# Mutating a nanobody against an HTH-like domain-containing protein

The target was an HTH-like domain-containing protein from Bacillota.

Target sequence: MRSSYYDSKNKQESNRARENKELTEKIKEIHLKSSKRYGAPKIHEALKKASYVVSEKRVQRLMKKAGIRSIITKK

Starting nanobody, numbered sequentially along the chain: QVQLVESGGGLVQPGGSLRLSCAASGSISNILDMGWYRQAPGEQRESVASMDDDDKGNYADSVKGRFTISRDNAKNTVALQMNSLKPEDTAVYYCHAEIEDYDYEYDYWGQGTQVTVSS

This is the structural model for those sequences.
């Protein structure tokens, strides 16, 4: 059967890509509100409180693709 | 060339249970994430549950405590145990997998399985 790659290429990729864009925008917002200190675990926690369905590793992958890095501040 | 095949949908009364299953087959390198989306008539497709390779389930608020996602990584399968089903759970459920091949991630979707909760 050859239907899976046609379906995956046309419709499902567009929906996932739209979701990734929205998640990335929210990740940027949360990261900036934390003065760029939150890493993936804390950003993931904030997204869950905002009712997003997302794994911590997916947050990490989206941050990597967007070049979002946390600032580590020594005390 | 990856195929996702869902099974387990059907008609059930409110309060009932169904178990959805999805198997990925083909040239599979590294499955990063598997999960379930659903789409009711006239609505956008929404994420229901997801699980990456760390065995931690992530759930929509509307299904927490009622649905349980699980993966069998040796068989490249993901399942969704749906308990205490409500009429608002009626939708076409789609399996999704994000698969890494070298440095790229690809999204794959099943064809969908109908779940109908009706008295």
């Amino acid at each position: 059967m050859r239907s899976s790659y046609y379906d995956s290429k046309n419709k499902q990729e567009s929906n996932r890509a739209r979701e990734n864009k929205e998640l990335t925008e929210k990740i940027k917002e949360i990261h900036l509100k934390s003065s760029k200190r939150y890493g993936a675990p804390k950003i993931h926690e904030a997204l869950k409180k905002a009712s997003y369905v997302v794994s911590e590793k997916r947050v990490q992958r989206l941050m990597k693709k967007a070049g979002i890095r946390s600032i580590i501040t020594k005390k | 060339q990856v195929q996702l095949v869902e099974s387990g949908g059907g008609l059930v009364q409110p309060g009932g249970s169904l178990r959805l299953s999805c198997a990925a087959s083909g040239s599979i390198s590294n499955i990063l994430d598997m999960g379930w989306y659903r789409q009711a008539p006239g609505e956008q497709r929404e994420s229901v549950a997801s699980m990456d390779d760390d065995d931690k389930g992530n759930y929509a608020d509307s299904v927490k405590g009622r649905f349980t996602i699980s993966r069998d990584n040796a068989k490249n399968t993901v399942a969704l145990q749906m308990n205490s089903l409500k009429p608002e759970d009626t939708a076409v459920y789609y399996c999704h997998a994000e698969i890494e091949d070298y440095d790229y991630e690809y999204d794959y979707w099943g064809q969908g399985t109908q779940v109908t909760v009706s008295s």

All structures and binding outcomes here were predicted by computer rather than measured.

## Round 1: L32W, D107N and Y108E

Compared with the starting design, the first parent, this variant was predicted to reduce affinity sharply. In the binder, L32 of CDR1 had rested against target R61. In CDR3, D107 had formed a salt bridge with target R16, and Y108 had only grazed target S8. The variant had no reliable pose. Removing the charge beside R16 may have hurt, but the mutations could not be separated.

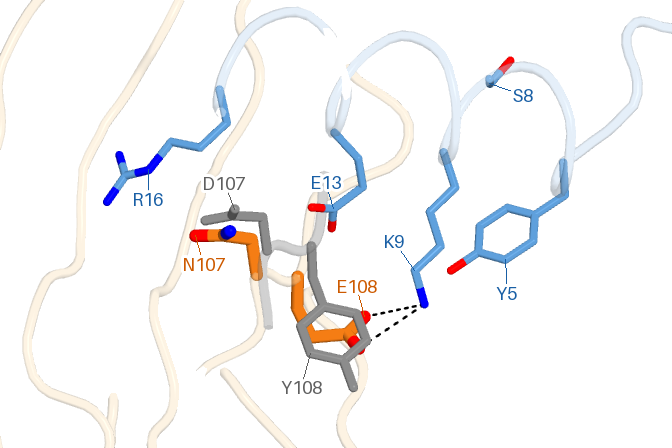
D107N and Y108E near target S8 and R16, with old side chains in gray, new ones in orange and target residues in blue. These views use one predicted model apiece and draw its polar contacts as dashes; a bond that most other predictions lack is treated as absent in the text.

## Round 2: D33Y and N58W

Versus the parent, this pair bound far worse in the prediction. Binder D33 in CDR1 had paired with target R16, while N58 in CDR2 had lain against the target loop at V54 and S55. No dependable complex emerged. Tyrosine cannot supply aspartate's charge and tryptophan needs much more room than asparagine, so either could have been responsible.

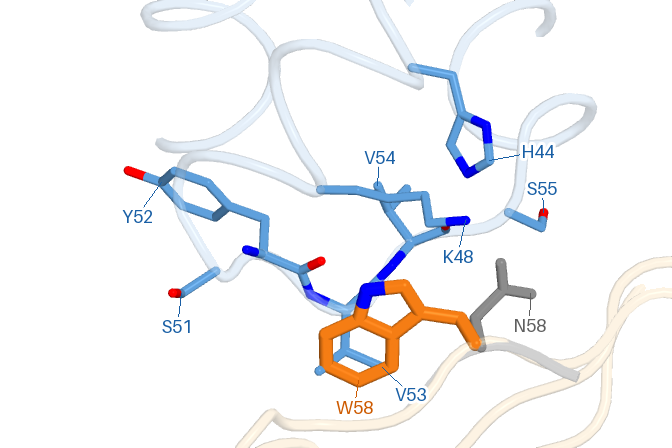
N58W, overlaid on the parent's pose, with target V53, V54 and S55.

## Round 3: D33G, E98Y and D107G

Predicted binding strength for this variant seemed far lower than for the parent. All these acidic binder residues had formed salt bridges with target R16, and E98 in CDR3 had also reached target R61. The variant could not be placed with confidence, plausibly because the acidic cluster around R16 was gone.

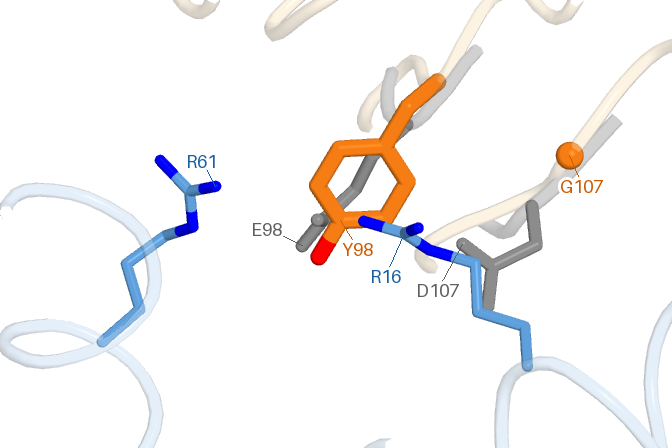
E98Y and D107G with target R16 and R61.

## Round 4: D52T

The computed outcome of D52T for engagement of the target was a large loss. Binder D52 in CDR2 had hydrogen-bonded to target S55 and packed against S55 and K57. With threonine, the pose became uncertain. This lone mutation suggested that a branched, neutral side chain was a poor substitute for a carboxylate beside the target's lysine.

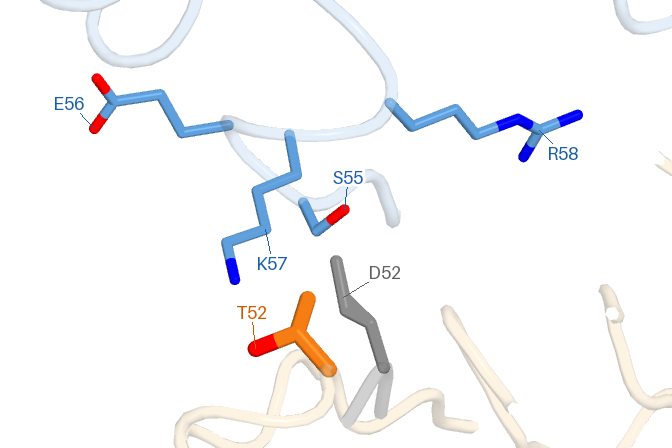
D52T with target S55, E56, K57 and R58.

## Round 5: S50R and E105D

Introducing S50R and E105D gave a steep decline in predicted binding. Binder S50 in CDR2 had just brushed target V53 and S55, and E105 in CDR3 had formed a salt bridge with target K65. No trustworthy pose was found. Arginine may have crowded the loop or been repelled by this basic face, though the shorter acid at 105 could also have contributed.

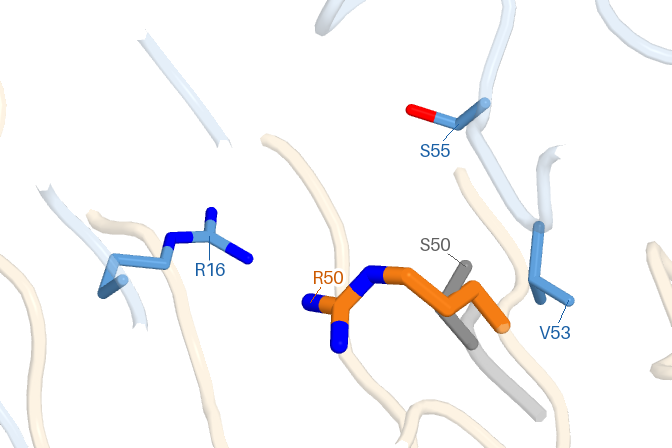
S50R with target R16, V53 and S55.

## Round 6: L32N

After L32N, the binder was predicted to bind tighter. Asparagine packed against target R61, as leucine had, and the neighboring binder residue D33 gained a salt bridge with that arginine. A polar side chain of similar size may have suited these charged surroundings better than a hydrophobic one. This variant became the parent.

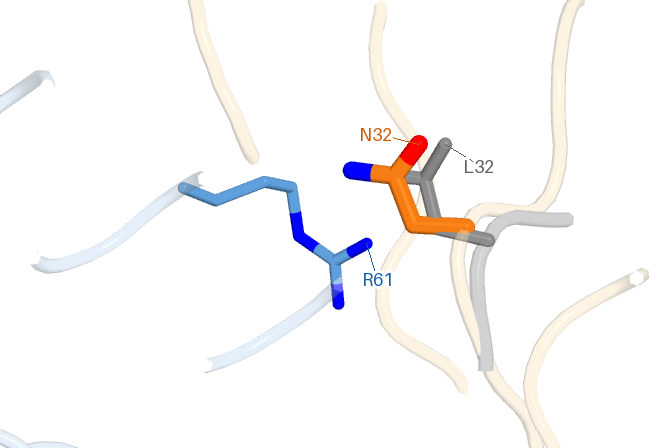
L32N beside target R61.

## Round 7: N32W and E98D

Compared with the new parent, this pair was predicted to reduce affinity greatly. Binder N32 had leaned on target R61, and E98 had bridged target R16 and R61. The variant lacked a credible pose. Tryptophan added bulk and aspartate shortened the acid's reach, both near the same arginine, so this round alone could not distinguish their effects.

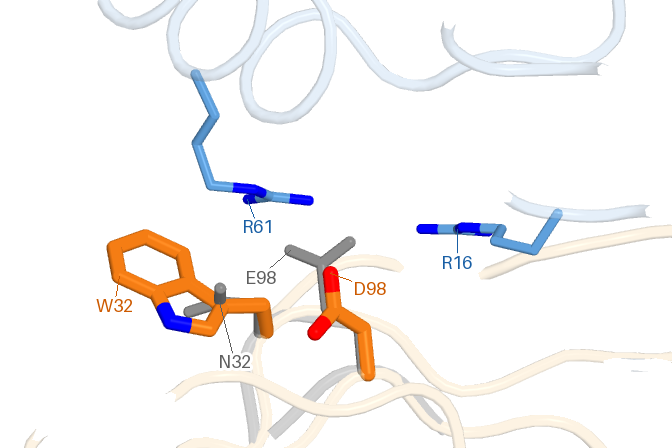
E98D and N32W, overlaid on the parent's pose, with target R16 and R61.

## Round 8: S50G

Versus the parent, S50G was predicted to bind worse. Binder S50 had lightly touched target V53 and S55, whereas glycine grazed only V53. The parent's salt bridge between binder D52 and target R61 also disappeared. Serine may have helped hold CDR2 in shape, a support that flexible glycine would not provide.

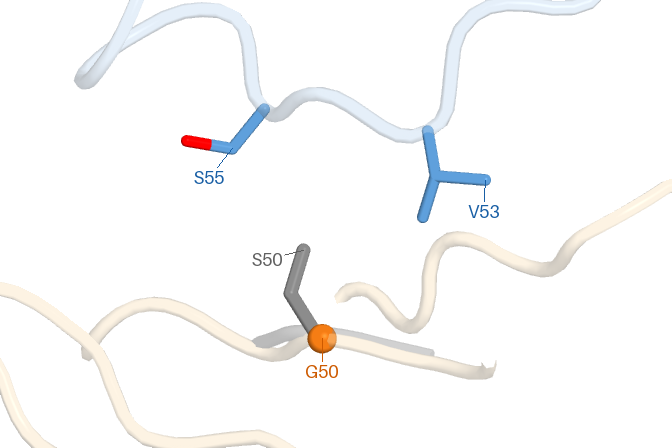
S50G with target V53 and S55.

## Round 9: E98D

Modelled binding strength for E98D alone seemed much lower than for the parent. The binder's glutamate had linked target R16 and R61, but aspartate yielded no reliable pose. The charge was unchanged and the side chain was one methylene shorter, so reach probably mattered. This mutation could by itself have accounted for round 7.

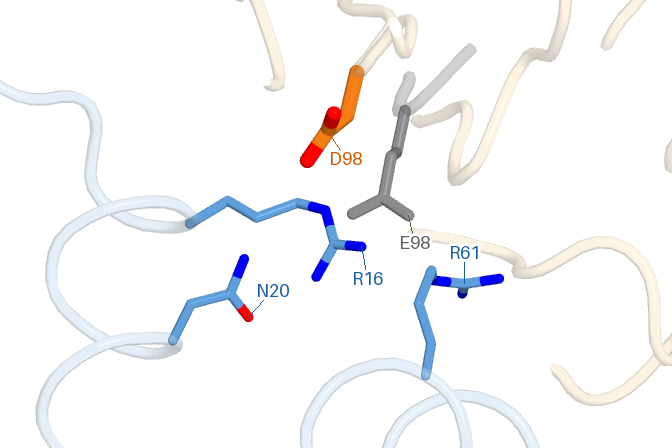
E98D with target R16, N20 and R61.

## Round 10: N32T, E105Q and D107S

The predicted outcome of these mutations was a heavy loss of target engagement. In the parent, binder N32 had packed on target R61, while E105 and D107 had formed salt bridges with target K65 and R16, respectively. The variant's placement was uncertain. As in rounds 1 and 3, a large drop accompanied removal of the acid at 107, but other mutations again obscured the cause.

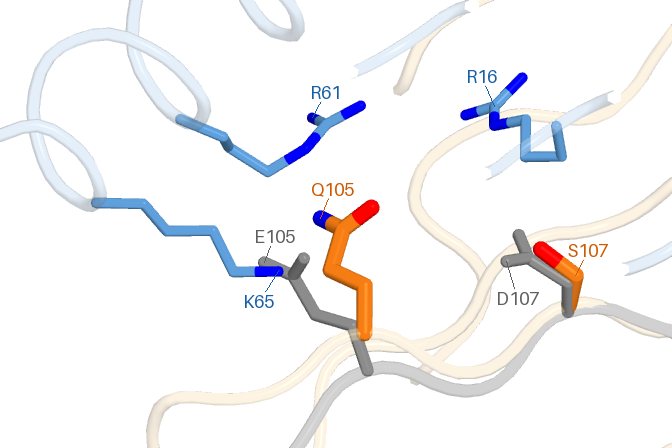
E105Q and D107S, overlaid on the parent's pose, with target R16, R61 and K65.

## Round 11: N32S, D33Y and D53L

Introducing this trio brought a severe decline in computed binding. Binder N32 had contacted target R61, D33 had paired with target R16 and R61, and D53 in CDR2 had paired with target K57. No convincing complex formed in the model. Replacing acids with largely hydrophobic side chains may have left those positive charges without partners.

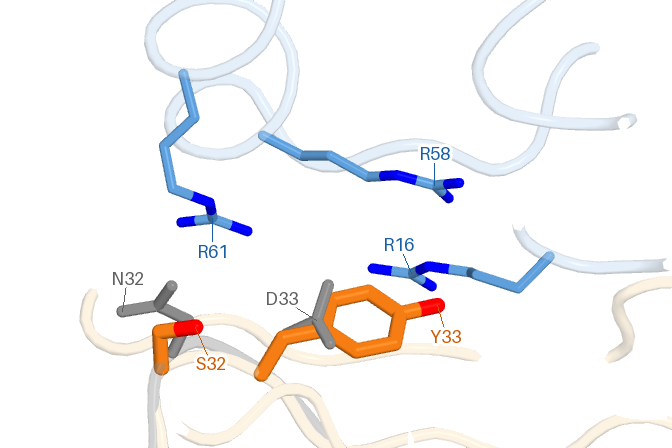
D33Y and N32S, overlaid on the parent's pose, with target R16, R58 and R61.

## Round 12: D52Q and D107Q

After D52Q and D107Q, the binder was expected to bind far more loosely. Binder D52 had engaged target S55, K57 and R61, and D107 had paired with target R16. The resulting pose could not be trusted. Glutamine can hydrogen-bond, but it is longer than aspartate and uncharged, which may have mattered at either site.

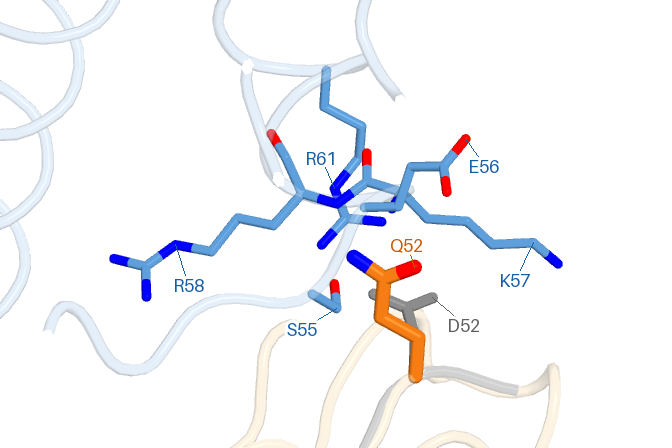
D52Q, overlaid on the parent's pose, with target S55, K57 and R61.

## Round 13: Y59I

Compared with the parent, Y59I was predicted to reduce affinity drastically. Binder Y59 in CDR2 had made only glancing contact with target V53, yet isoleucine left the complex without a dependable pose. The contacts did not explain so large an effect. The tyrosine may have supported the nanobody's own structure.

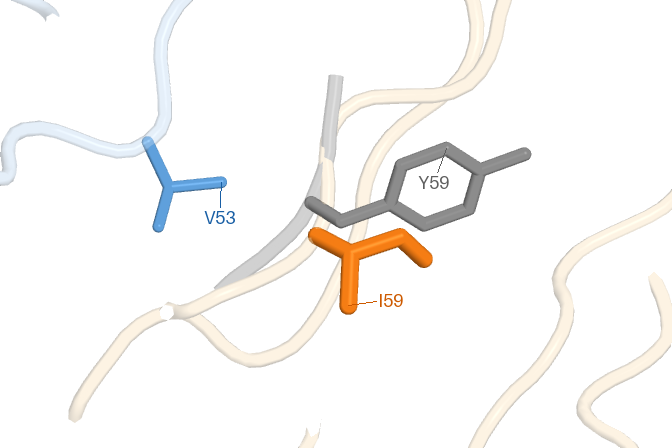
Y59I near target V53.

## Round 14: D33R, D52A and N58R

Versus the parent, this variant bound much worse in the model. Binder D33 and D52 had formed salt bridges with the target's arginines, and N58 had packed on target V54 and S55. No well-defined pose remained. Removing acids while adding arginines probably created repulsion against the basic surface, although no mutation was isolated.

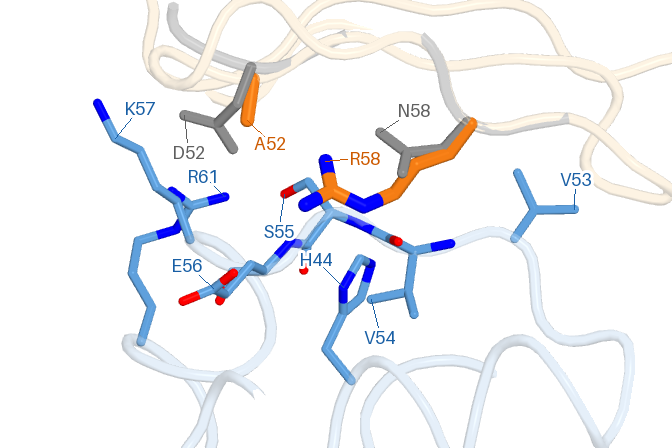
D52A and N58R, overlaid on the parent's pose, with target V54, S55, K57 and R61.

## Round 15: E105Q and Y108A

Predicted binding strength for this pair seemed higher than for the parent. Binder Q105 hydrogen-bonded to target K65 in place of glutamate's salt bridge, so a neutral partner apparently sufficed there. Position 108 had no stable target contact before or after, and binder D33 lost its bridge to target R61. The contacts did not explain the gain, and neither mutation could be credited alone. Both were carried into the new parent.

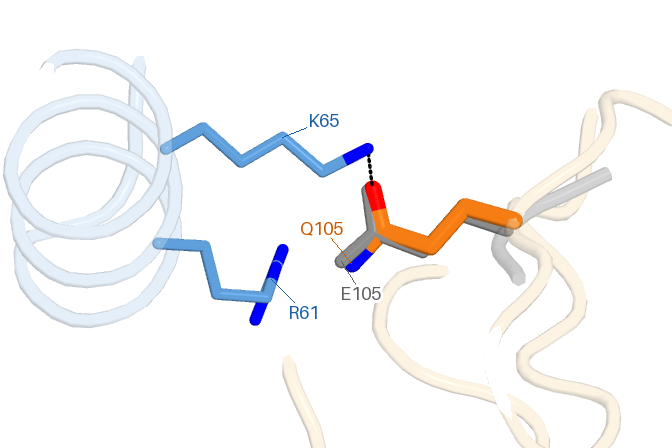
E105Q with target R61 and K65.

## Round 16: N30K, D55K and D103G

The modelled outcome of these mutations for target engagement was an improvement. They lay in the binder's CDR1, CDR2 and CDR3, respectively, and none of the positions contacted the target steadily before or after. Elsewhere, binder R45 lost a hydrogen bond to target Q12, and D52 stopped packing on target S55. The contacts offered no explanation, but added positive charge was evidently tolerated away from the interface. This variant became the parent.

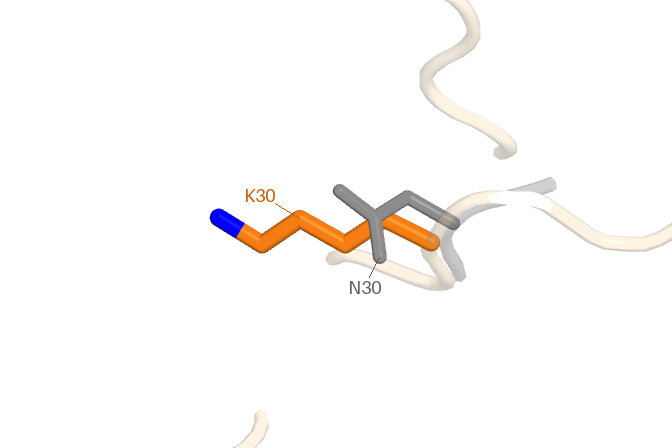
N30K, with no target residue close enough to be drawn.

## Round 17: D33Q

Introducing D33Q gave a decline in predicted binding. The salt bridge from binder D33 to target R16 became a hydrogen bond, and binder Q105 lost its hydrogen bond to target K65. This lone mutation suggested that R16 preferred a charged partner at position 33, consistent with the earlier tyrosine, glycine and arginine variants. The parent was retained.

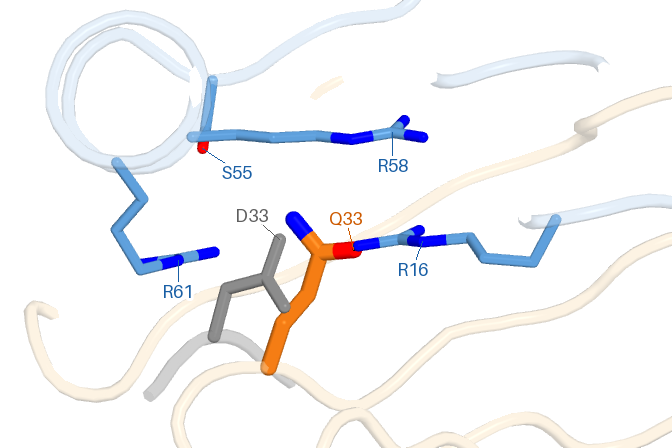
D33Q with target R16, S55, R58 and R61.

## The resulting design

The best design came from round 16 and carried N30K, L32N, D55K, D103G, E105Q and Y108A. It was predicted to bind far better than the starting nanobody, with moderate confidence in its modelled interface.

Final sequence: QVQLVESGGGLVQPGGSLRLSCAASGSISKINDMGWYRQAPGEQRESVASMDDDKKGNYADSVKGRFTISRDNAKNTVALQMNSLKPEDTAVYYCHAEIEDYGYQYDAWGQGTQVTVSS

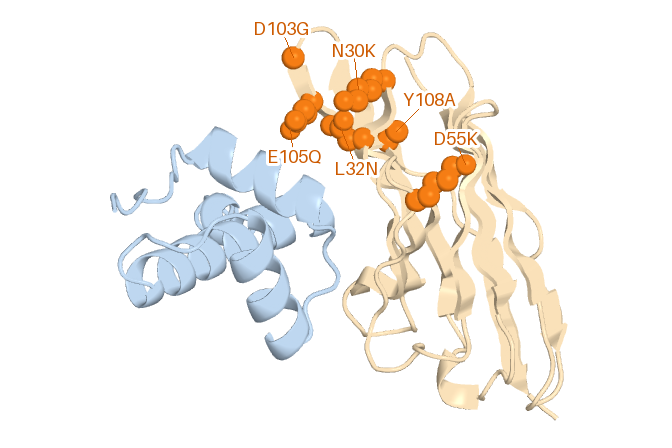
The whole final complex, with the target in pale blue, the binder in pale orange and side chains that differ from the start as orange spheres.

## What this target wants from a binder

The predictions favored acidic side chains facing the target's helical residues R16, K57 and R61. Binder D33, E98 and D107 paired with R16, E98 and D52 with R61, and D53 with K57. Single mutations supported aspartate at 33 and 52 and the longer glutamate at 98. The case for D53 and D107 rested on contacts and combined mutations.

Around that core, the predictions favored asparagine over leucine at binder position 32 and accepted glutamine at 105, opposite target K65. Along the target's S51 to S55 loop, the best design kept binder S47, N58 and D61. In the framework, Y37 hydrogen-bonded to target R16 and E19, while H96 of CDR3 packed on R16.

The models disfavored neutralizing the central acids, shortening E98, and replacing binder S50 or Y59 despite their faint contacts. Tryptophan at 32 or 58 and arginine at 33, 50 or 58 appeared only in combinations with much weaker predicted binding, so they warrant caution. New positive charge was accepted at binder positions 30 and 55, which made no lasting contact with the target.